User: The target is a C-type lysozyme inhibitor domain-containing protein from Halomonadaceae.

Target sequence: MPSVFFTGGAEQLVSWRCTPAQDLISSHDGELRLWSTHGAYQLESAVVASGARYVKDDLSFWNKGDEAQVESENGRLDCQKDMTRQALTREDRPGVMFHGRGNEPGWVVNLAHDAPVLTLLLDYGNRELTLPYRVVAMDNQQGRVVLESGRADQPFRLSLEARACFDSMSGAPYPVRVTLDIDEQRYQGCGQGIAP

Starting minibinder: LKKKEKVKAKGSDPKDPVFKDVKIVLGTLTHPDGEKSVYAIAKDKKGNNVFAATLFTDADTEEELKEERKELEEQVKEILGLN

Expert: All structures and binding outcomes here come from prediction, not measurement.

User: The first round changes binder Ile41 to Val and Phe51 to Ile. What happens?

Expert: The variant is expected to be a much weaker binder than the start, which remains the working design. Binder Ile41, in strand 2, rests against target Ala115 and Pro116, and binder Phe51, in strand 3, against target Val135. Smaller side chains may leave that hydrophobic surface poorly covered, but the variant has no reliable placement, and neither substitution is isolated.

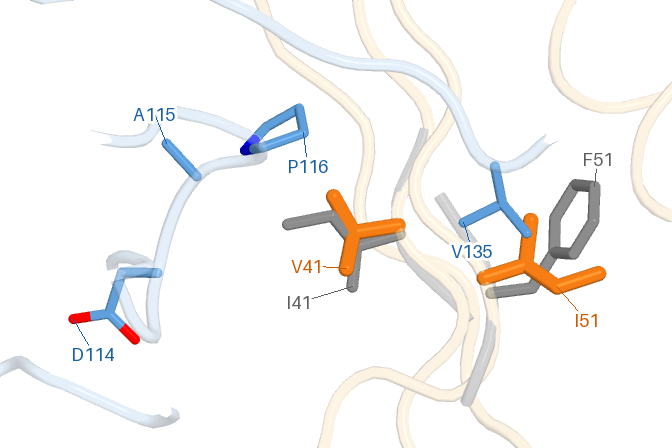
Ile41 to Val and Phe51 to Ile on the earlier pose, with old side chains gray, new ones orange and target Ala115, Pro116 and Val135 blue. Throughout, dashed lines are the polar contacts of just the one model drawn; the text counts only contacts that most of the models share.

User: What about binder Ala53 to Met?

Expert: A far weaker binder is expected. This strand 3 alanine only grazes target Pro116 and Arg134. Methionine may be too long for the space, though its contacts are uncertain.

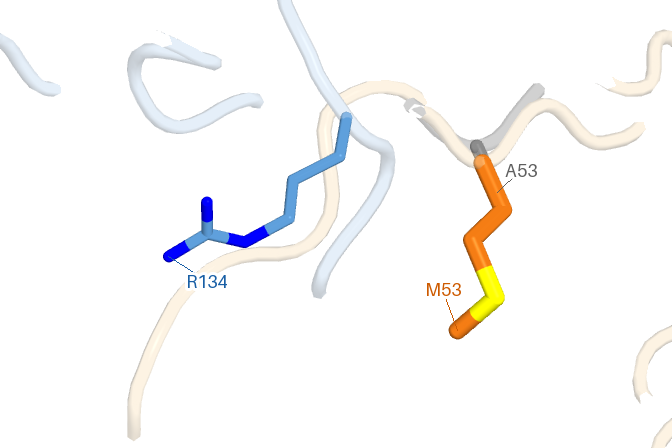
Ala53 to Met on the earlier pose, beside target Arg134.

User: And binder Thr54 to Trp?

Expert: That is expected to be a much weaker binder too. The strand 3 threonine touches target Pro116 and hydrogen-bonds to the backbone of target Tyr133. Tryptophan yields no dependable complex, perhaps because it removes the hydroxyl and adds considerable bulk.

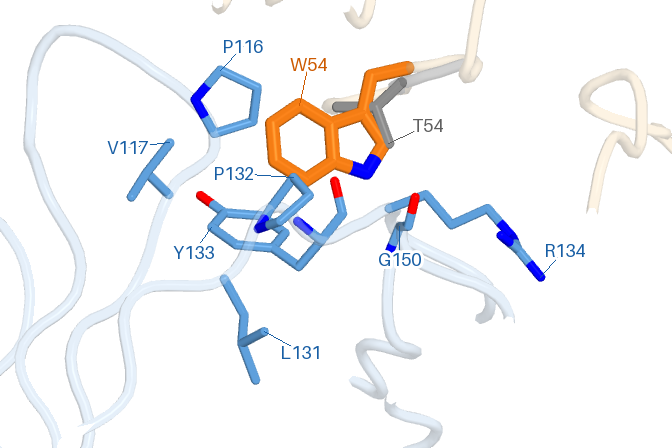
Thr54 to Trp on the earlier pose, near target Pro116, Pro132 and Tyr133.

User: How does binder Asp13 to Val fare?

Expert: It is predicted to be a far weaker binder. This loop aspartate has no consistent target partner, and the variant cannot be placed reliably, so contacts do not explain the drop.

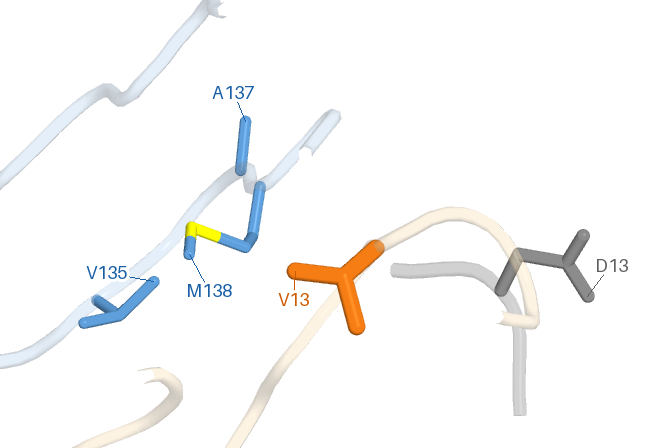
Asp13 to Val on the earlier pose, with target Val135, Ala137 and Met138.

User: Suppose binder Lys10 goes to Phe and Thr54 to Tyr.

Expert: Expect a much weaker binder, with an uncertain pose. Binder Lys10, in a loop, makes backbone hydrogen bonds with target Val136 and Ala137. Tyrosine at binder position 54 may crowd the interface, as suggested for tryptophan, but either substitution could be responsible.

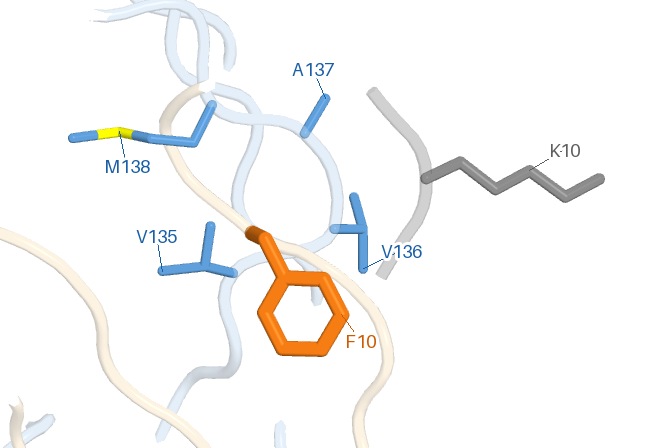
Lys10 to Phe on the earlier pose, beside target Val136 and Ala137.

User: What of binder Phe19 to Ile with Tyr39 to Phe?

Expert: The pair is expected to make a far weaker binder. The loop phenylalanine brushes target Met138, while the strand 2 tyrosine lies against target Ala115 and Pro116. Losing the former's ring or the latter's hydroxyl could matter, but there is no trustworthy pose to interpret.

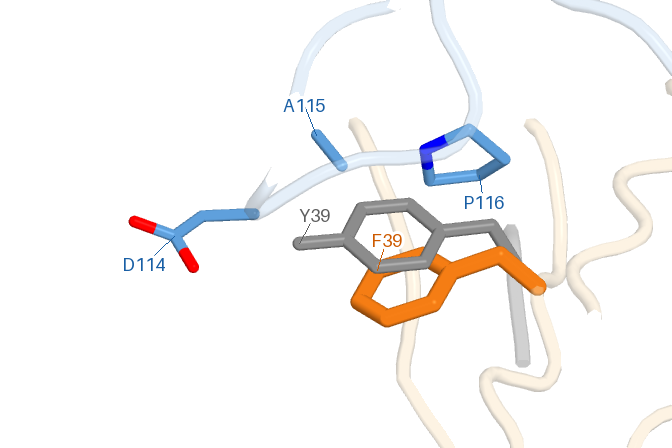
Tyr39 to Phe, with target Asp114, Ala115 and Pro116.

User: And binder Phe19 to His with Ile41 to Arg?

Expert: Again the prediction is a much weaker binder, with no clear placement. Histidine is more polar beside target Met138, and arginine brings charge toward target Ala115 and Pro116. Either may suit those nonpolar neighbors poorly.

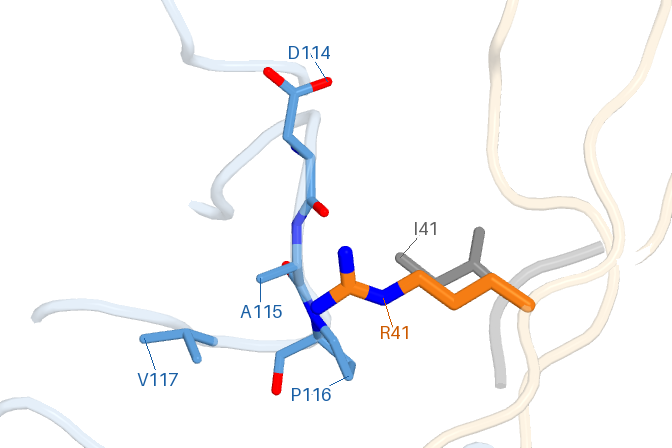
Ile41 to Arg on the earlier pose, near target Asp114, Ala115 and Pro116.

User: This round takes binder Asp16 to Asn and Ala52 to Gln. What follows?

Expert: A far weaker binder is expected, so the start is still the working design. The loop aspartate skims target Asn140, and the strand 3 alanine pairs its backbone with target Val135. Glutamine might disturb that pairing, although the pose is unreliable and the two effects cannot be separated.

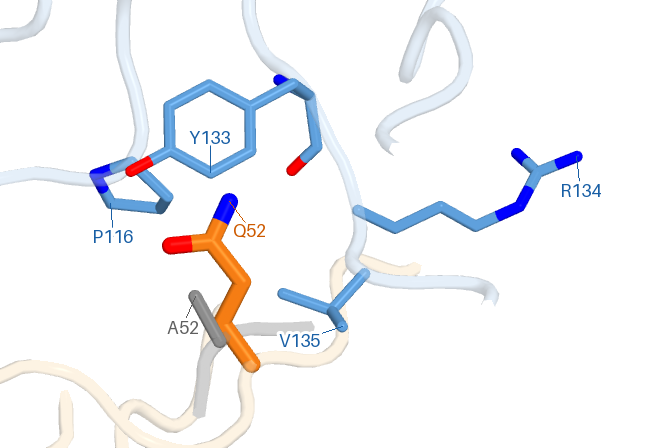
Ala52 to Gln on the earlier pose, near target Pro116, Arg134 and Val135.

User: What about binder Phe56 to Glu?

Expert: This is expected to be a much stronger binder, and it becomes the working design. The strand 3 phenylalanine lies against target Gly150 and Arg151. Glutamate still touches target Arg151, but adds a salt bridge to it and a hydrogen bond to the backbone of target Ala152. A carboxylate probably complements this loop better than a ring does.

Elsewhere, binder Asp16 gains a hydrogen bond to target Asn140 as binder Val18 loses contact with it, and binder Thr54 now meets target Pro132.

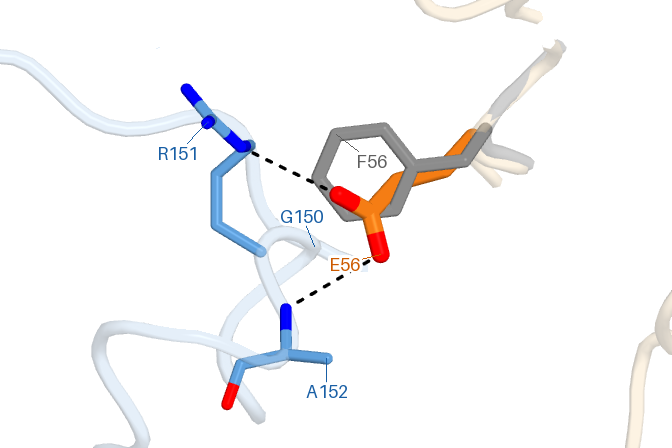
Phe56 to Glu, with target Gly150, Arg151 and Ala152.

User: How about binder Leu29 to Phe and Asn48 to Asp?

Expert: The result is expected to be a much weaker binder than the working design. Binder position 29, in strand 1, touches target Val117 either way, while binder loop position 48 nearly loses contact with target Pro196. The larger ring may fit poorly, or the new charge may be unwelcome at the end of the target chain.

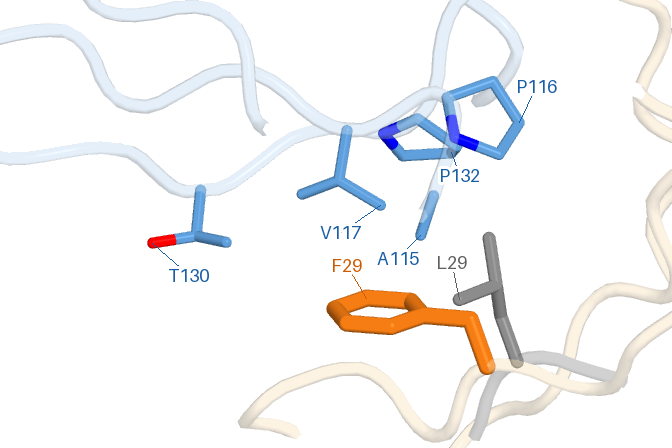
Leu29 to Phe, near target Val117, Thr130 and Pro132.

User: And binder Ala9 to Leu?

Expert: An equally strong binder, roughly, is predicted, so alanine stays. Leucine extends this loop's contact from target Val136 to Val135 and Ala137 as well, with no evident benefit.

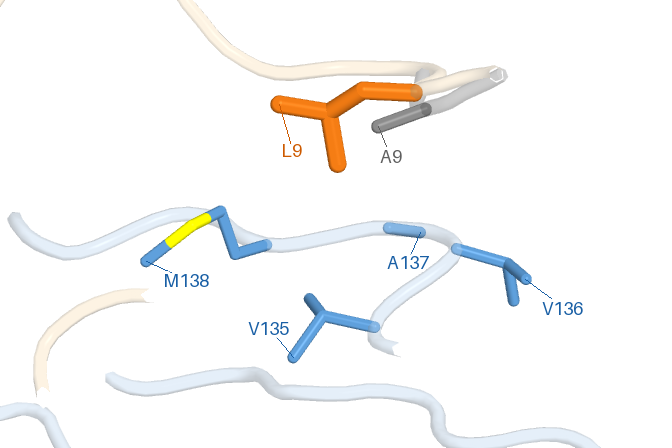
Ala9 to Leu, beside target Val135, Val136 and Ala137.

User: What happens with binder Ser12 to Val and Asn48 to Tyr?

Expert: The variant is expected to be a stronger binder, and both loop substitutions enter the working design. Valine settles against target Met138, which serine hardly reaches. Tyrosine keeps asparagine's contact with target Pro196 and adds target Phe6 and Ala195. Binder Lys10 also comes to rest on target Ala137. Better coverage of nonpolar surface is a likely reason, though neither substitution can take the credit alone.

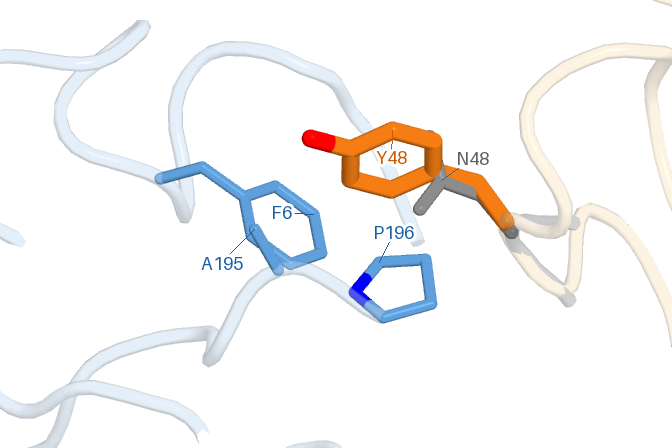
Asn48 to Tyr, with target Phe6, Ala195 and Pro196.

User: What does binder Lys43 to Arg do?

Expert: Predicted binding is about the same, and lysine stays. Both residues hydrogen-bond from strand 2 to the backbone of target His113. Arginine also leans on that histidine, apparently adding little.

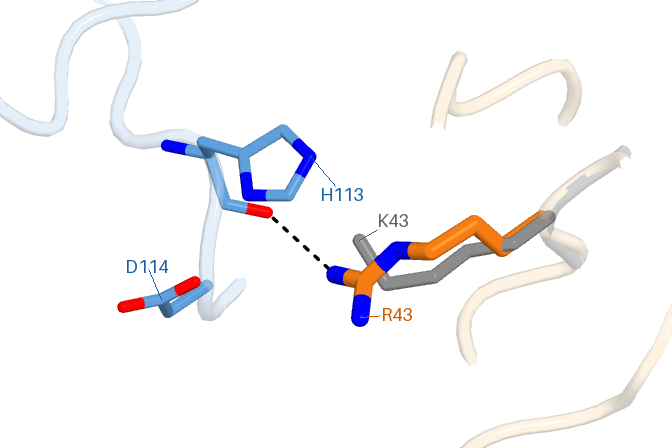
Lys43 to Arg, beside target His113 and Asp114.

User: And binder Glu68 to Asp?

Expert: It is expected to be a comparable binder and is not kept. Neither residue at this helix position holds a contact with the target. Binder Lys43 loses its hydrogen bond to target His113 without apparent cost.

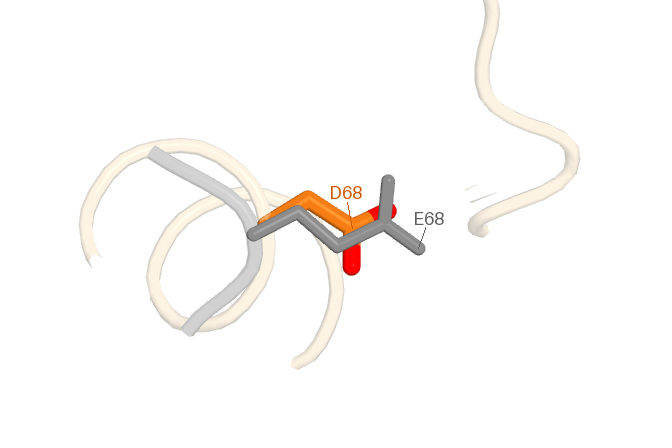
Glu68 to Asp, with no target residue close enough to draw.

User: How does binder Glu35 to Gln compare?

Expert: Expect neither a stronger nor a weaker binder, so glutamate remains. This strand 2 residue goes from grazing target Arg151 to lying against it. The closer contact may be offset by losing the negative charge.

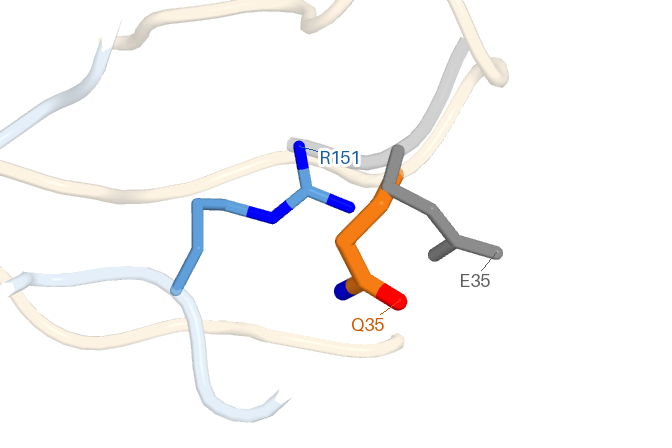
Glu35 to Gln, beside target Arg151.

User: What about binder Ala52 to Gly?

Expert: A similar binder is expected, and alanine is retained. The backbone hydrogen bond with target Val135 survives, as it needs no side chain. Binder Ile41 now touches target Asp114, and binder Lys43 trades its bond to target His113 for a salt bridge with that aspartate.

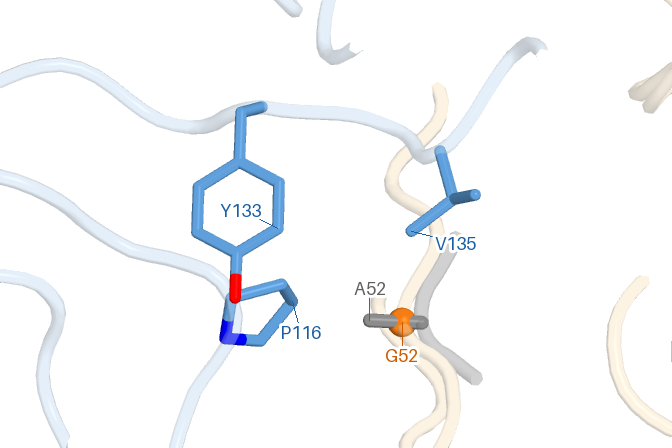
Ala52 to Gly, near target Pro116, Tyr133 and Val135.

User: And binder Lys43 to Arg together with Ala53 to Thr?

Expert: This is expected to be about as strong a binder, leaving the working design unchanged. Arginine again keeps the hydrogen bond to target His113 and rests against it. Threonine, like alanine, only skims target Pro116, Tyr133 and Arg134. It may fit where the longer methionine does not, although methionine appears only in the starting background.

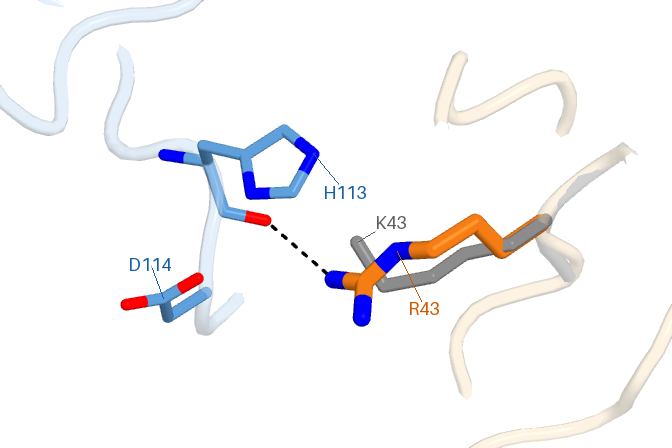
Lys43 to Arg, with target His113 and Asp114.

User: Which design ranks highest overall?

Expert: The one carrying binder Ser12 to Val, Asn48 to Tyr and Phe56 to Glu. Its interface is confidently modelled, and it is expected to be a much stronger binder than the start.

Its sequence: LKKKEKVKAKGVDPKDPVFKDVKIVLGTLTHPDGEKSVYAIAKDKKGYNVFAATLETDADTEEELKEERKELEEQVKEILGLN

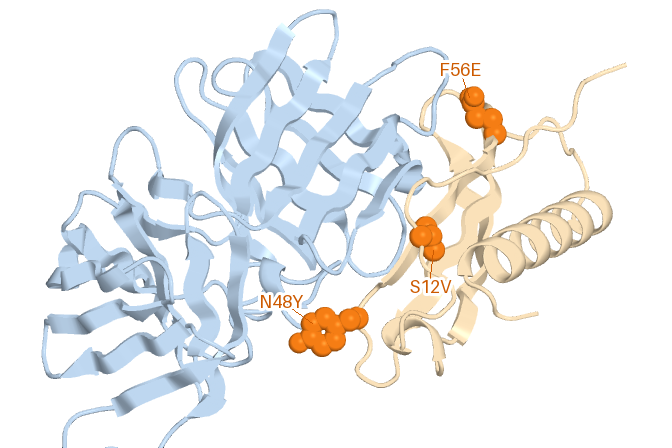
The final complex, with the target pale blue, the binder pale orange and side chains that differ from the start as orange spheres.

User: What does this target want from a binder?

Expert: The predictions most clearly favor glutamate at binder position 56, joining binder His31 and Asp33 around target Arg151. They also favor, as a pair, binder Val12 against target Met138 and binder Tyr48 against target Phe6, Ala195 and Pro196.

The modelled interface rests on backbone hydrogen bonds from binder Lys10 and Ala52 to the target strand running from Val135 to Met138. Nearby, the predictions favor small side chains at binder positions 52 and 53 and threonine at 54. They also support keeping binder Leu29, Tyr39 and Ile41 over the nonpolar patch of target Ala115, Pro116 and Val117, and binder Phe19 and Phe51 on target Met138, though that evidence comes from paired substitutions.

In the binder, they disfavor methionine at 53, large aromatics at 54 and, for unclear reasons, valine at 13. Extra contact at binder positions 9, 35 and 43 brings no clear predicted gain.